Client: The target is a DUF1642 domain-containing protein from Enterococcus.

Its sequence is: MSKKVLIDKQALIDKLMKIPGIGSNSDALKTIKRFPSYEPQKIKVPEFVAKWFETNKYVLDRAILDYMFDDYASDNSEFGKWFDNKNGKPIETLVRMLDGYEVEEDKKYYVALPLIVWDDDAAILNETTMFLAFDITSDETRFFHSAKKFDDYRTELTESEIKSIDERYWPFAVPVEKV

The starting minibinder is: SDDFDEALRRDRKDILIEIVRALYIALREEIRENDDEELEEKFDAILDDFARARRAVREDEDEDEEEQEEKYLKLLEKVVDKLIDLLVEFEESQ

The two are predicted to dock like this:
Amino acid sequence: MSKKVLIDKQALIDKLMKIPGIGSNSDALKTIKRFPSYEPQKIKVPEFVAKWFETNKYVLDRAILDYMFDDYASDNSEFGKWFDNKNGKPIETLVRMLDGYEVEEDKKYYVALPLIVWDDDAAILNETTMFLAFDITSDETRFFHSAKKFDDYRTELTESEIKSIDERYWPFAVPVEKV
Amino acid sequence: SDDFDEALRRDRKDILIEIVRALYIALREEIRENDDEELEEKFDAILDDFARARRAVREDEDEDEEEQEEKYLKLLEKVVDKLIDLLVEFEESQ
Repeated sequence: MSKKVLIDKQALIDKLMKIPGIGSNSDALKTIKRFPSYEPQKIKVPEFVAKWFETNKYVLDRAILDYMFDDYASDNSEFGKWFDNKNGKPIETLVRMLDGYEVEEDKKYYVALPLIVWDDDAAILNETTMFLAFDITSDETRFFHSAKKFDDYRTELTESEIKSIDERYWPFAVPVEKV
Repeated sequence: SDDFDEALRRDRKDILIEIVRALYIALREEIRENDDEELEEKFDAILDDFARARRAVREDEDEDEEEQEEKYLKLLEKVVDKLIDLLVEFEESQ
């Protein structure tokens, strides 16, 4: 029983390895590929994809196959979710990264908190906006009346950075416009 | 017996997996050597569909392990058929 199945598998493998065209014309293709026309645009991928690729790039075909057979079905990580989107063509993307890639920059936000203060001079309540700022050298947070960068304080923060400071700031996040 | 039938399914699964590995390597090498974008798109789409279908089978909590394995075996048979058809199509276009 098992020997019969293994014989059928080997016969199929042997037949597949004899198909004309596999590996043929490699010298001609190498010559054609040496003619540059223009440098193609590098693909952009999320950082977690780049980390997976850099870990696995020296055995990429094996790593993709092993992931598909062993890990993907139960992988709930960011990489697993990224791989799950077939419209993103994840396998093609991973293979294309061998030719070079760039890491996508994270989207940035201002955290804009409305504040109501009493104006003694006008005897009215005024609304103003305070912006969350983070000092990368001291891990300190502060609030400023301006979104402008000051000293080591950054006001343009990623979603991950905002949530790591305090998840309750996220509803006040306003996208930084990039044009 | 049930034990005998399970052993046959396990052996068939292992064989089909090895066939997929061999087809993957053969097709990936042809894509690289010919720089064939159309073949690459069709090949990667077949693999993406297989991976998603396998995950969907695994995520069905209402099915027991035997039902999941039977569906997985059928997925393997299907992806083998699709990859063989693709390789034949490529060969005929040469």

Consultant: All the structures and binding effects here are computed rather than measured, so they could be mistaken.

Client: What does changing the binder's arginine 28 to lysine do to binding?

Consultant: It is predicted to impair binding. This first-helix position stays positive but loses arginine's broad guanidinium group. Neither design has a reliable placement on the target, so no contact explains the drop. The starting design remains the current lead.

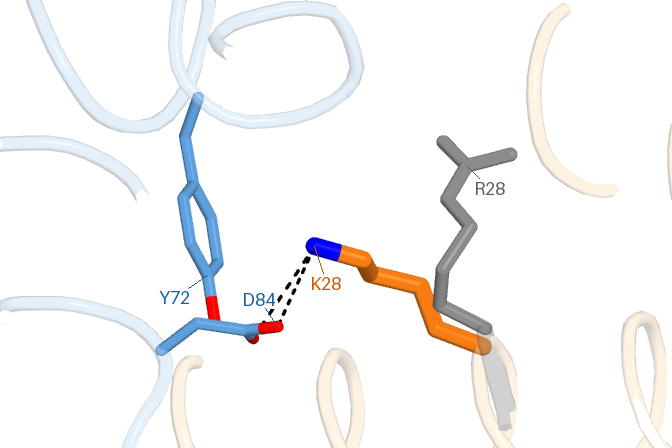
Arginine 28 to lysine near target Tyr72 and Asp84, with the old side chain gray, the new one orange and target residues blue. In every panel, a dashed line is a polar contact in that particular model; the text goes by what most predictions agree on, which may be fewer bonds.

Client: Would changing leucine 76 to isoleucine loosen the binder's grip?

Consultant: No, its modelled grip stays about the same. This third-helix substitution only moves a hydrophobic branch closer to the backbone. The docking is uncertain before and after, and leucine stays.

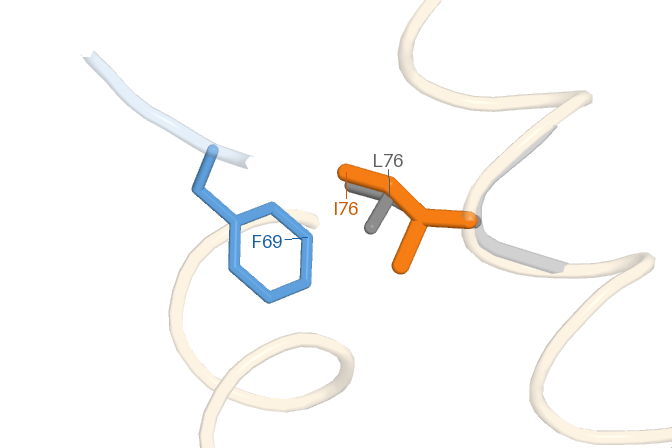
Leucine 76 to isoleucine, with target Phe69.

Client: Does the glutamate 30 to leucine variant lose affinity?

Consultant: No, predicted affinity is roughly preserved. Replacing an acid with a hydrocarbon in the first helix leaves the binding arrangement unresolved, and the substitution is not kept.

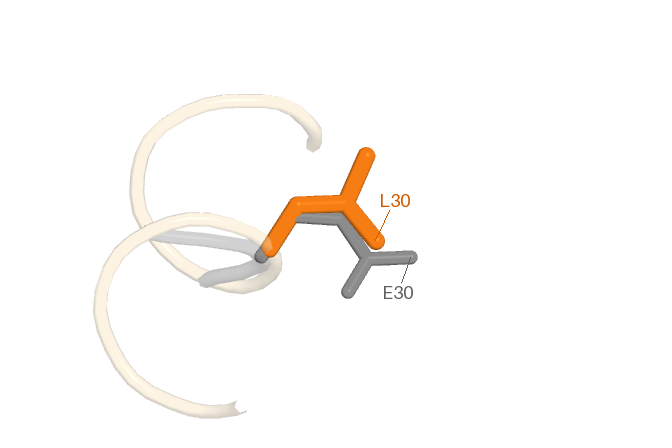
Glutamate 30 to leucine, with no target residue close enough to draw.

Client: Does arginine 21 to methionine hurt or help?

Consultant: It hurts predicted binding. The first helix gives up a positive charge for a flexible, neutral side chain. That charge may matter, but with both placements in doubt I cannot name a lost partner. Arginine stays.

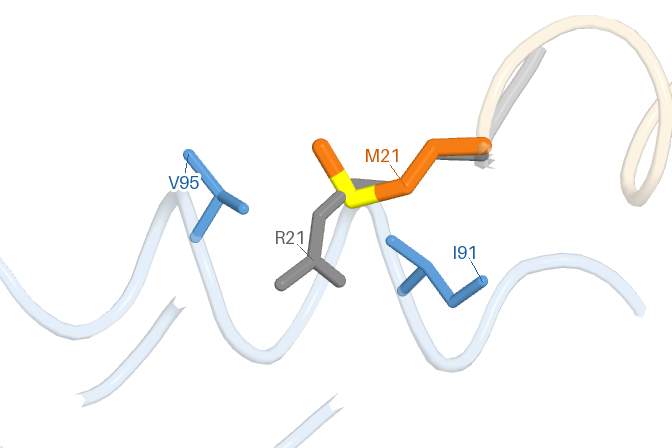
Arginine 21 to methionine, with target Ile91 and Val95.

Client: Is arginine 55 to lysine bad news for binding?

Consultant: No, the prediction is about neutral. One long, positive side chain replaces another in the second helix, and the binder still finds no convincing site. The current lead is unchanged.

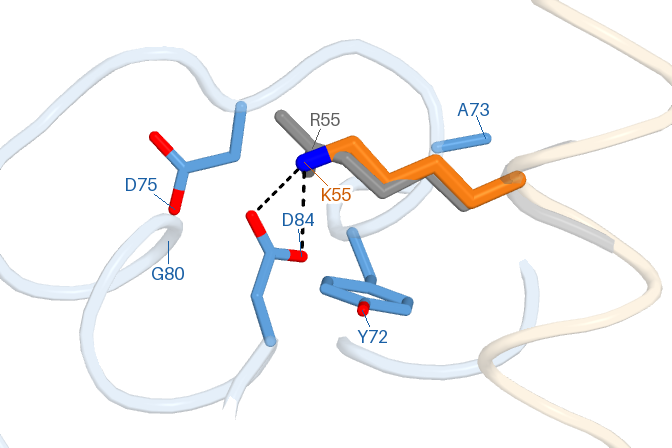
Arginine 55 to lysine, with target residues including Tyr72, Asp75 and Asp84.

Client: What does isoleucine 15 to valine do?

Consultant: It leaves computed binding essentially unchanged. The first-helix side chain becomes a carbon smaller, with no trustworthy target contacts to compare. It is not carried forward.

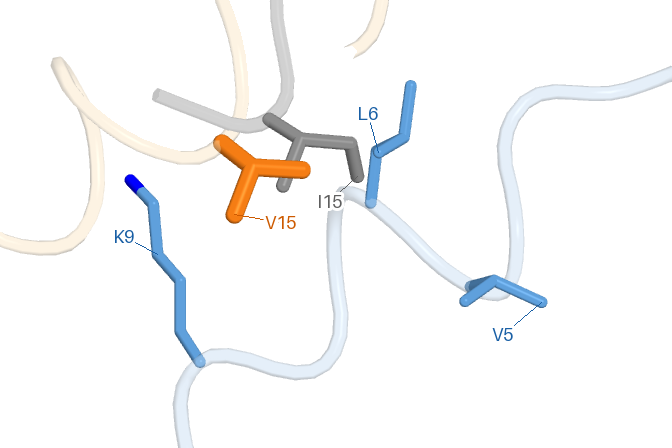
Isoleucine 15 to valine, with target Val5, Leu6 and Lys9.

Client: Would the glutamate 41 to tyrosine variant lose its grip?

Consultant: No, its expected grip is much the same. An aromatic ring offers the second helix more surface to bury, but the docking stays uncertain. Glutamate remains.

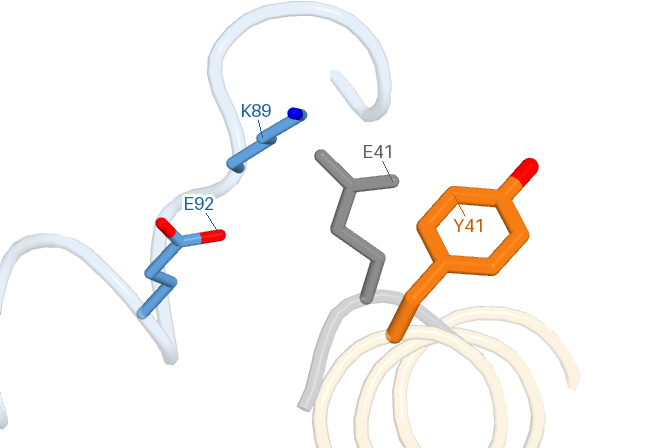
Glutamate 41 to tyrosine, with target Lys89 and Glu92.

Client: Does arginine 28 to leucine cost affinity?

Consultant: Yes, predicted affinity is lost, and arginine stays. Lysine also fares worse in this background, so charge alone seems an incomplete explanation. Arginine's reach or hydrogen bonding might count, though there is no dependable geometry to check.

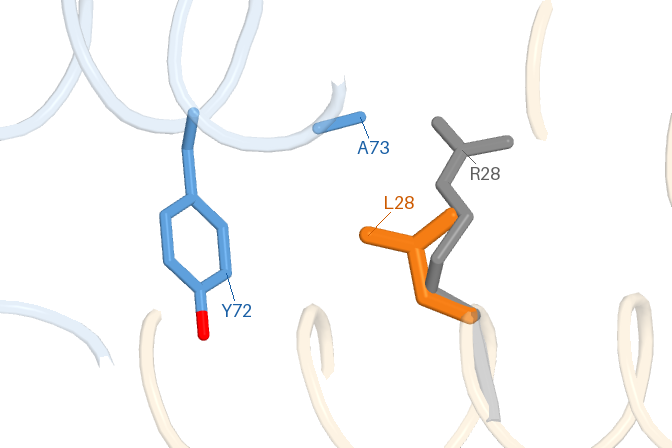
Arginine 28 to leucine, with target Tyr72 and Ala73.

Client: Does glutamate 30 to aspartate hurt or help?

Consultant: Neither, by the prediction. The acid gets shorter and the placement remains unsettled. As with leucine at this position, little changes, so the starting design is still the current lead.

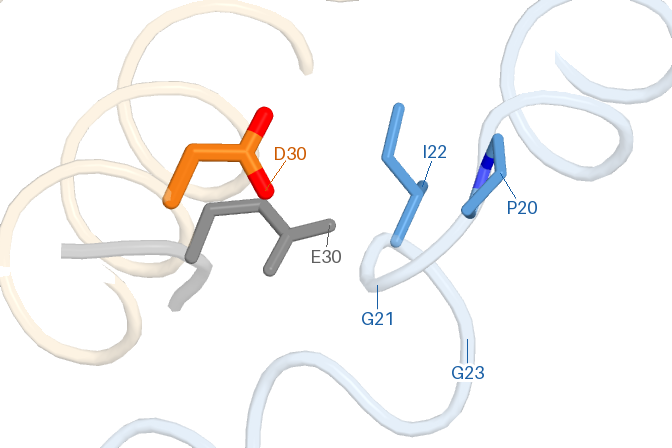
Glutamate 30 to aspartate, with target Pro20, Gly21, Ile22 and Gly23.

Client: Is arginine 55 to histidine bad news?

Consultant: No, it is very good news: predicted binding rises sharply. The binder now settles into a definite position, with His55 in its second helix resting against target Asp84. A compact ring may fit there more easily than arginine or lysine in this background, but that contact alone hardly explains so large a gain. This variant becomes the current lead.

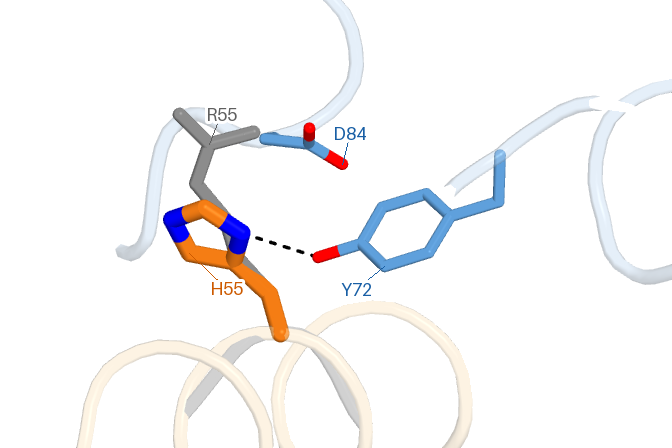
Arginine 55 to histidine, with target Tyr72 and Asp84.

Client: What does phenylalanine 50 to tyrosine do?

Consultant: It severely impairs predicted binding. In the current lead, Phe50 in the binder's second helix lies against target Phe69; with tyrosine, the whole placement becomes unreliable. The only addition is a hydroxyl, so I infer that this hydrophobic spot lacks room for it or a partner to hydrogen-bond with it. Phenylalanine stays.

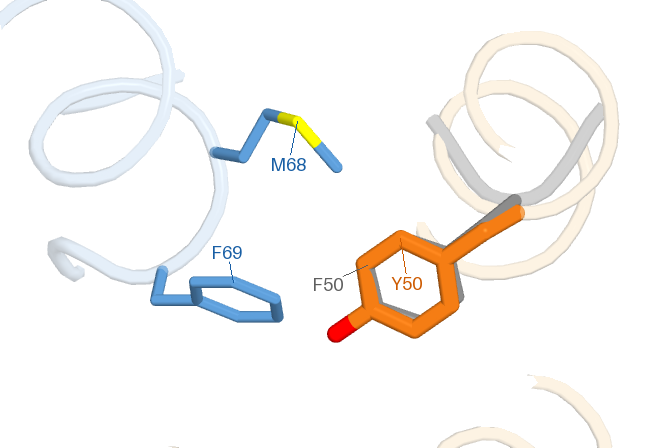
Phenylalanine 50 to tyrosine, with target Met68 and Phe69.

Client: Would arginine 54 to lysine loosen the grip?

Consultant: No, the modelled grip holds about level. Lysine keeps this second-helix position's hydrogen bond to the backbone of target Met68, but loses arginine's packing against that residue. Meanwhile, binder Arg58 gains a salt bridge to target Asp71. Either side chain can donate to a backbone carbonyl, which may explain the tolerance. The current lead keeps arginine.

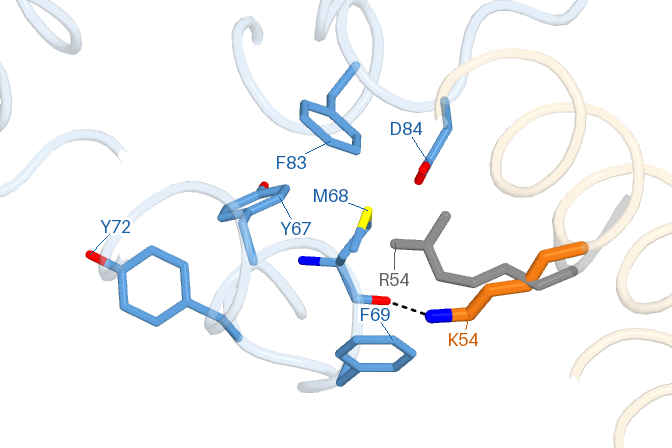
Arginine 54 to lysine, with target residues including Tyr67, Met68 and Phe69.

Client: Does the glutamate 59 to histidine variant lose affinity?

Consultant: No, it gains predicted affinity and becomes the current lead. Glu59, in the binder's second helix, has no lasting target contact, while histidine just grazes target Asp84. Binder Phe50 also picks up contact with target Met68. Since the new touch at 59 is so light, the benefit may come from removing a negative charge near an acidic patch.

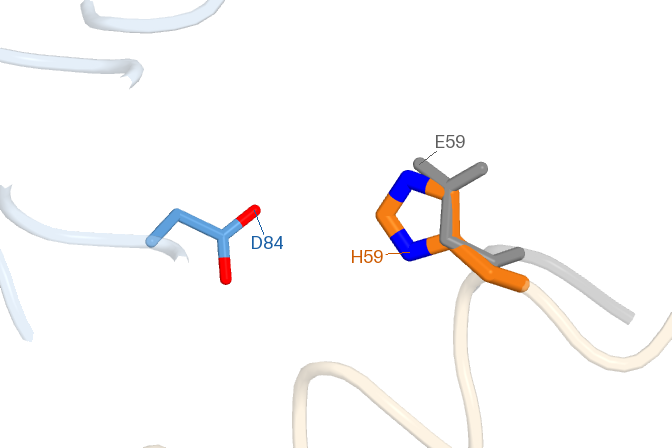
Glutamate 59 to histidine, with target Asp84.

Client: Do isoleucine 25 to threonine and arginine 58 to methionine together hurt or help?

Consultant: They hurt predicted binding. In the first helix, Ile25 brushes target Asp61 and Leu65, whereas threonine makes no consistent contact. In the second, Arg58 forms salt bridges with target Asp75 and Asp84; methionine instead leans on target Ala73, and the binder shifts. Losing the charge pairing is a plausible cause, but this round cannot separate the substitutions. Neither is kept.

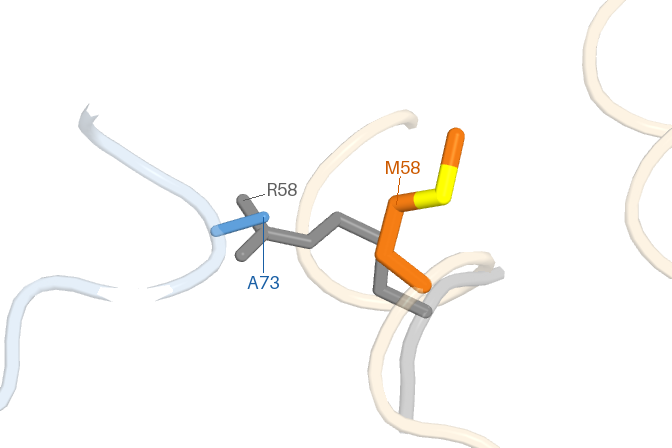
Arginine 58 to methionine, with target Ala73.

Client: Are aspartate 44 to isoleucine and alanine 51 to valine bad news?

Consultant: No, good news: computed binding rises. Both sit in the second helix. Asp44 lies against target Glu92, acid beside acid, while isoleucine covers target Ile91 and Val95 as well. Ala51 only skims target Asp84, while valine nestles against target Phe83.

Elsewhere, binder Arg28 gains packing with target Asp61, binder Leu47 meets target Met68, and binder Arg54 hydrogen-bonds to the backbone of target Tyr67. Binder Arg52 loses its hydrogen bond to the backbone of target Gly88. Better hydrophobic coverage and less repulsion probably account for the gain, though neither substitution can claim it alone. Both enter the current lead.

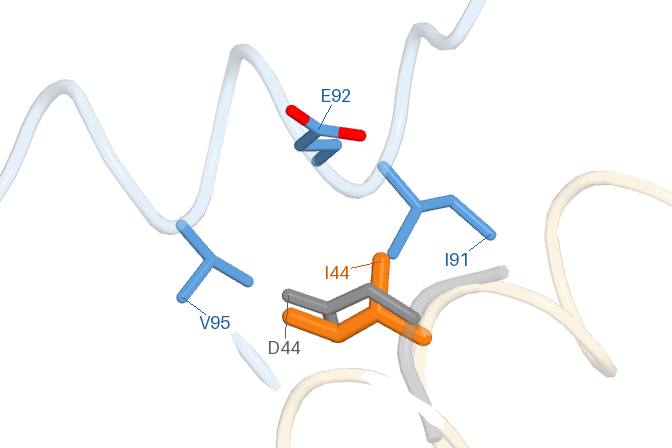
Aspartate 44 to isoleucine, with target Ile91, Glu92 and Val95.

Client: What do glutamate 18 to alanine and valine 20 to serine do?

Consultant: Together they leave predicted binding about unchanged. In the first helix, position 18 has no persistent target contact either way, and serine still meets target Phe69 as valine does. Binder Ile25 also settles against target Leu65. Position 20 seems to tolerate a small polar residue, at least in this pairing. The current lead stands.

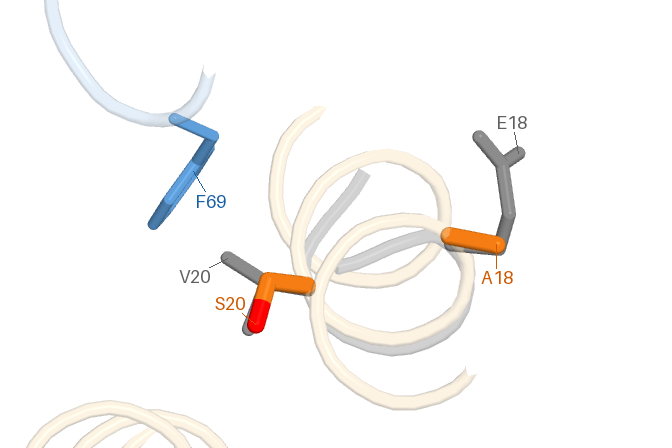
Valine 20 to serine and glutamate 18 to alanine, with target Phe69.

Client: Would arginine 28 to lysine, now made on the current lead, loosen its grip?

Consultant: No, the expected grip stays about the same. Lysine preserves both the packing and the salt bridge with target Asp61, although binder Arg32 loses its own bridge to that residue. Either positive side chain appears to serve here. The same substitution fares worse in the poorly docked starting design, so its effect depends on the background. Arginine is retained.

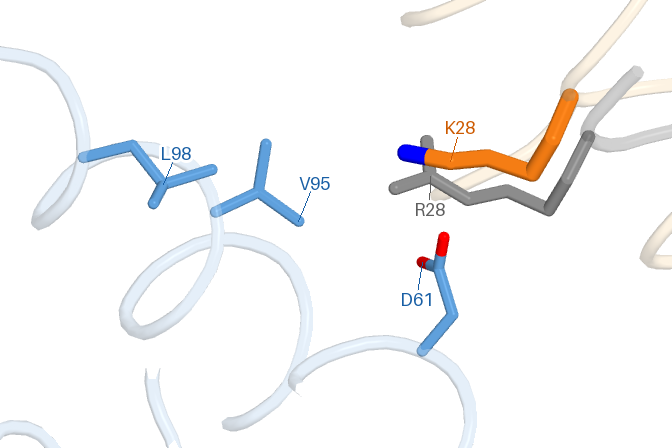
Arginine 28 to lysine, with target Asp61, Val95 and Leu98.

Client: Does a variant with isoleucine 17 to glutamine and histidine 55 to arginine lose affinity?

Consultant: No, predicted affinity is about preserved. Glutamine in the first helix still lies against target Phe69, and arginine, like histidine, rests along target Asp84, Asn85 and Lys86. Binder Lys13 gains a salt bridge to target Asp71, and binder Tyr72 a hydrogen bond to the backbone of target Asp70. In exchange, binder Arg32 loses its bridge to target Asp61, and binder Arg52 leaves target Lys86.

Despite its earlier benefit, histidine 55 appears replaceable in this later design, although the accompanying glutamine could mask a cost. Neither substitution is kept.

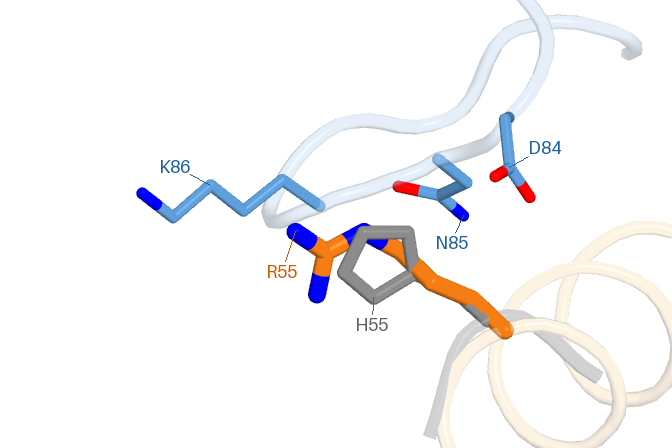
Histidine 55 to arginine, with target Asp84, Asn85 and Lys86.

Client: Which design comes out best overall?

Consultant: The current lead, carrying aspartate 44 to isoleucine, alanine 51 to valine, arginine 55 to histidine and glutamate 59 to histidine. It is predicted to bind far better than the start, with a confidently modelled interface.

Its sequence is: SDDFDEALRRDRKDILIEIVRALYIALREEIRENDDEELEEKFIAILDDFVRARHAVRHDEDEDEEEQEEKYLKLLEKVVDKLIDLLVEFEESQ

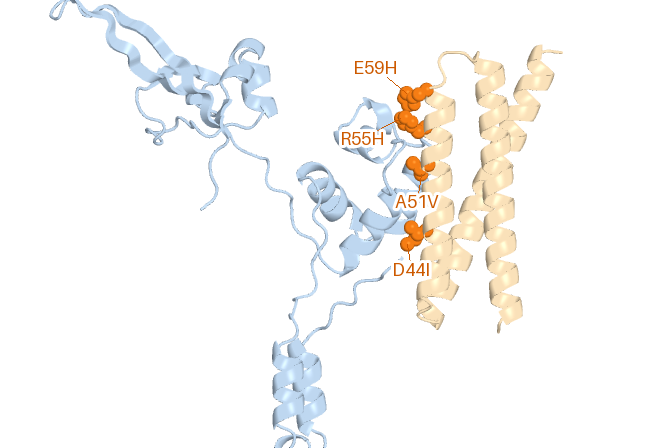
The whole final complex, with the target pale blue, the binder pale orange and side chains that differ from the start as orange spheres.

Client: So what does this target want from a binder?

Consultant: The predictions favor a hydrophobic center bordered by positive and polar side chains. Binder Phe50 covers target Met68 and Phe69, with binder Ile17, Val20 and Leu76 also gathered around Phe69. Branched hydrocarbons at binder positions 44, 47 and 51 extend that cover across target Phe83, Ile91 and Val95.

Around the center, the predictions favor positive partners for the target's acids: binder Arg21 for Asp66, Arg28 and Arg32 for Asp61, and Arg58 for Asp70 and Asp84. Hydrogen bonds add to these, from binder Tyr24 to target Asp61, binder Arg54 to the backbone of target Tyr67 and Met68, and binder Asp48 to the backbone of target Ile91 and Glu92, although Asp48 sits close to the like charge of Glu92. Histidine at binder position 55 suits the target loop from Asp84 to Lys86, and binder positions 17, 20, 28, 54 and 55 show some latitude.

Above all, the predictions argue against tyrosine at binder position 50. They also disfavor an acid at 59 and, less certainly because these come from paired substitutions, an acid at 44 or losing the positive charge at 58.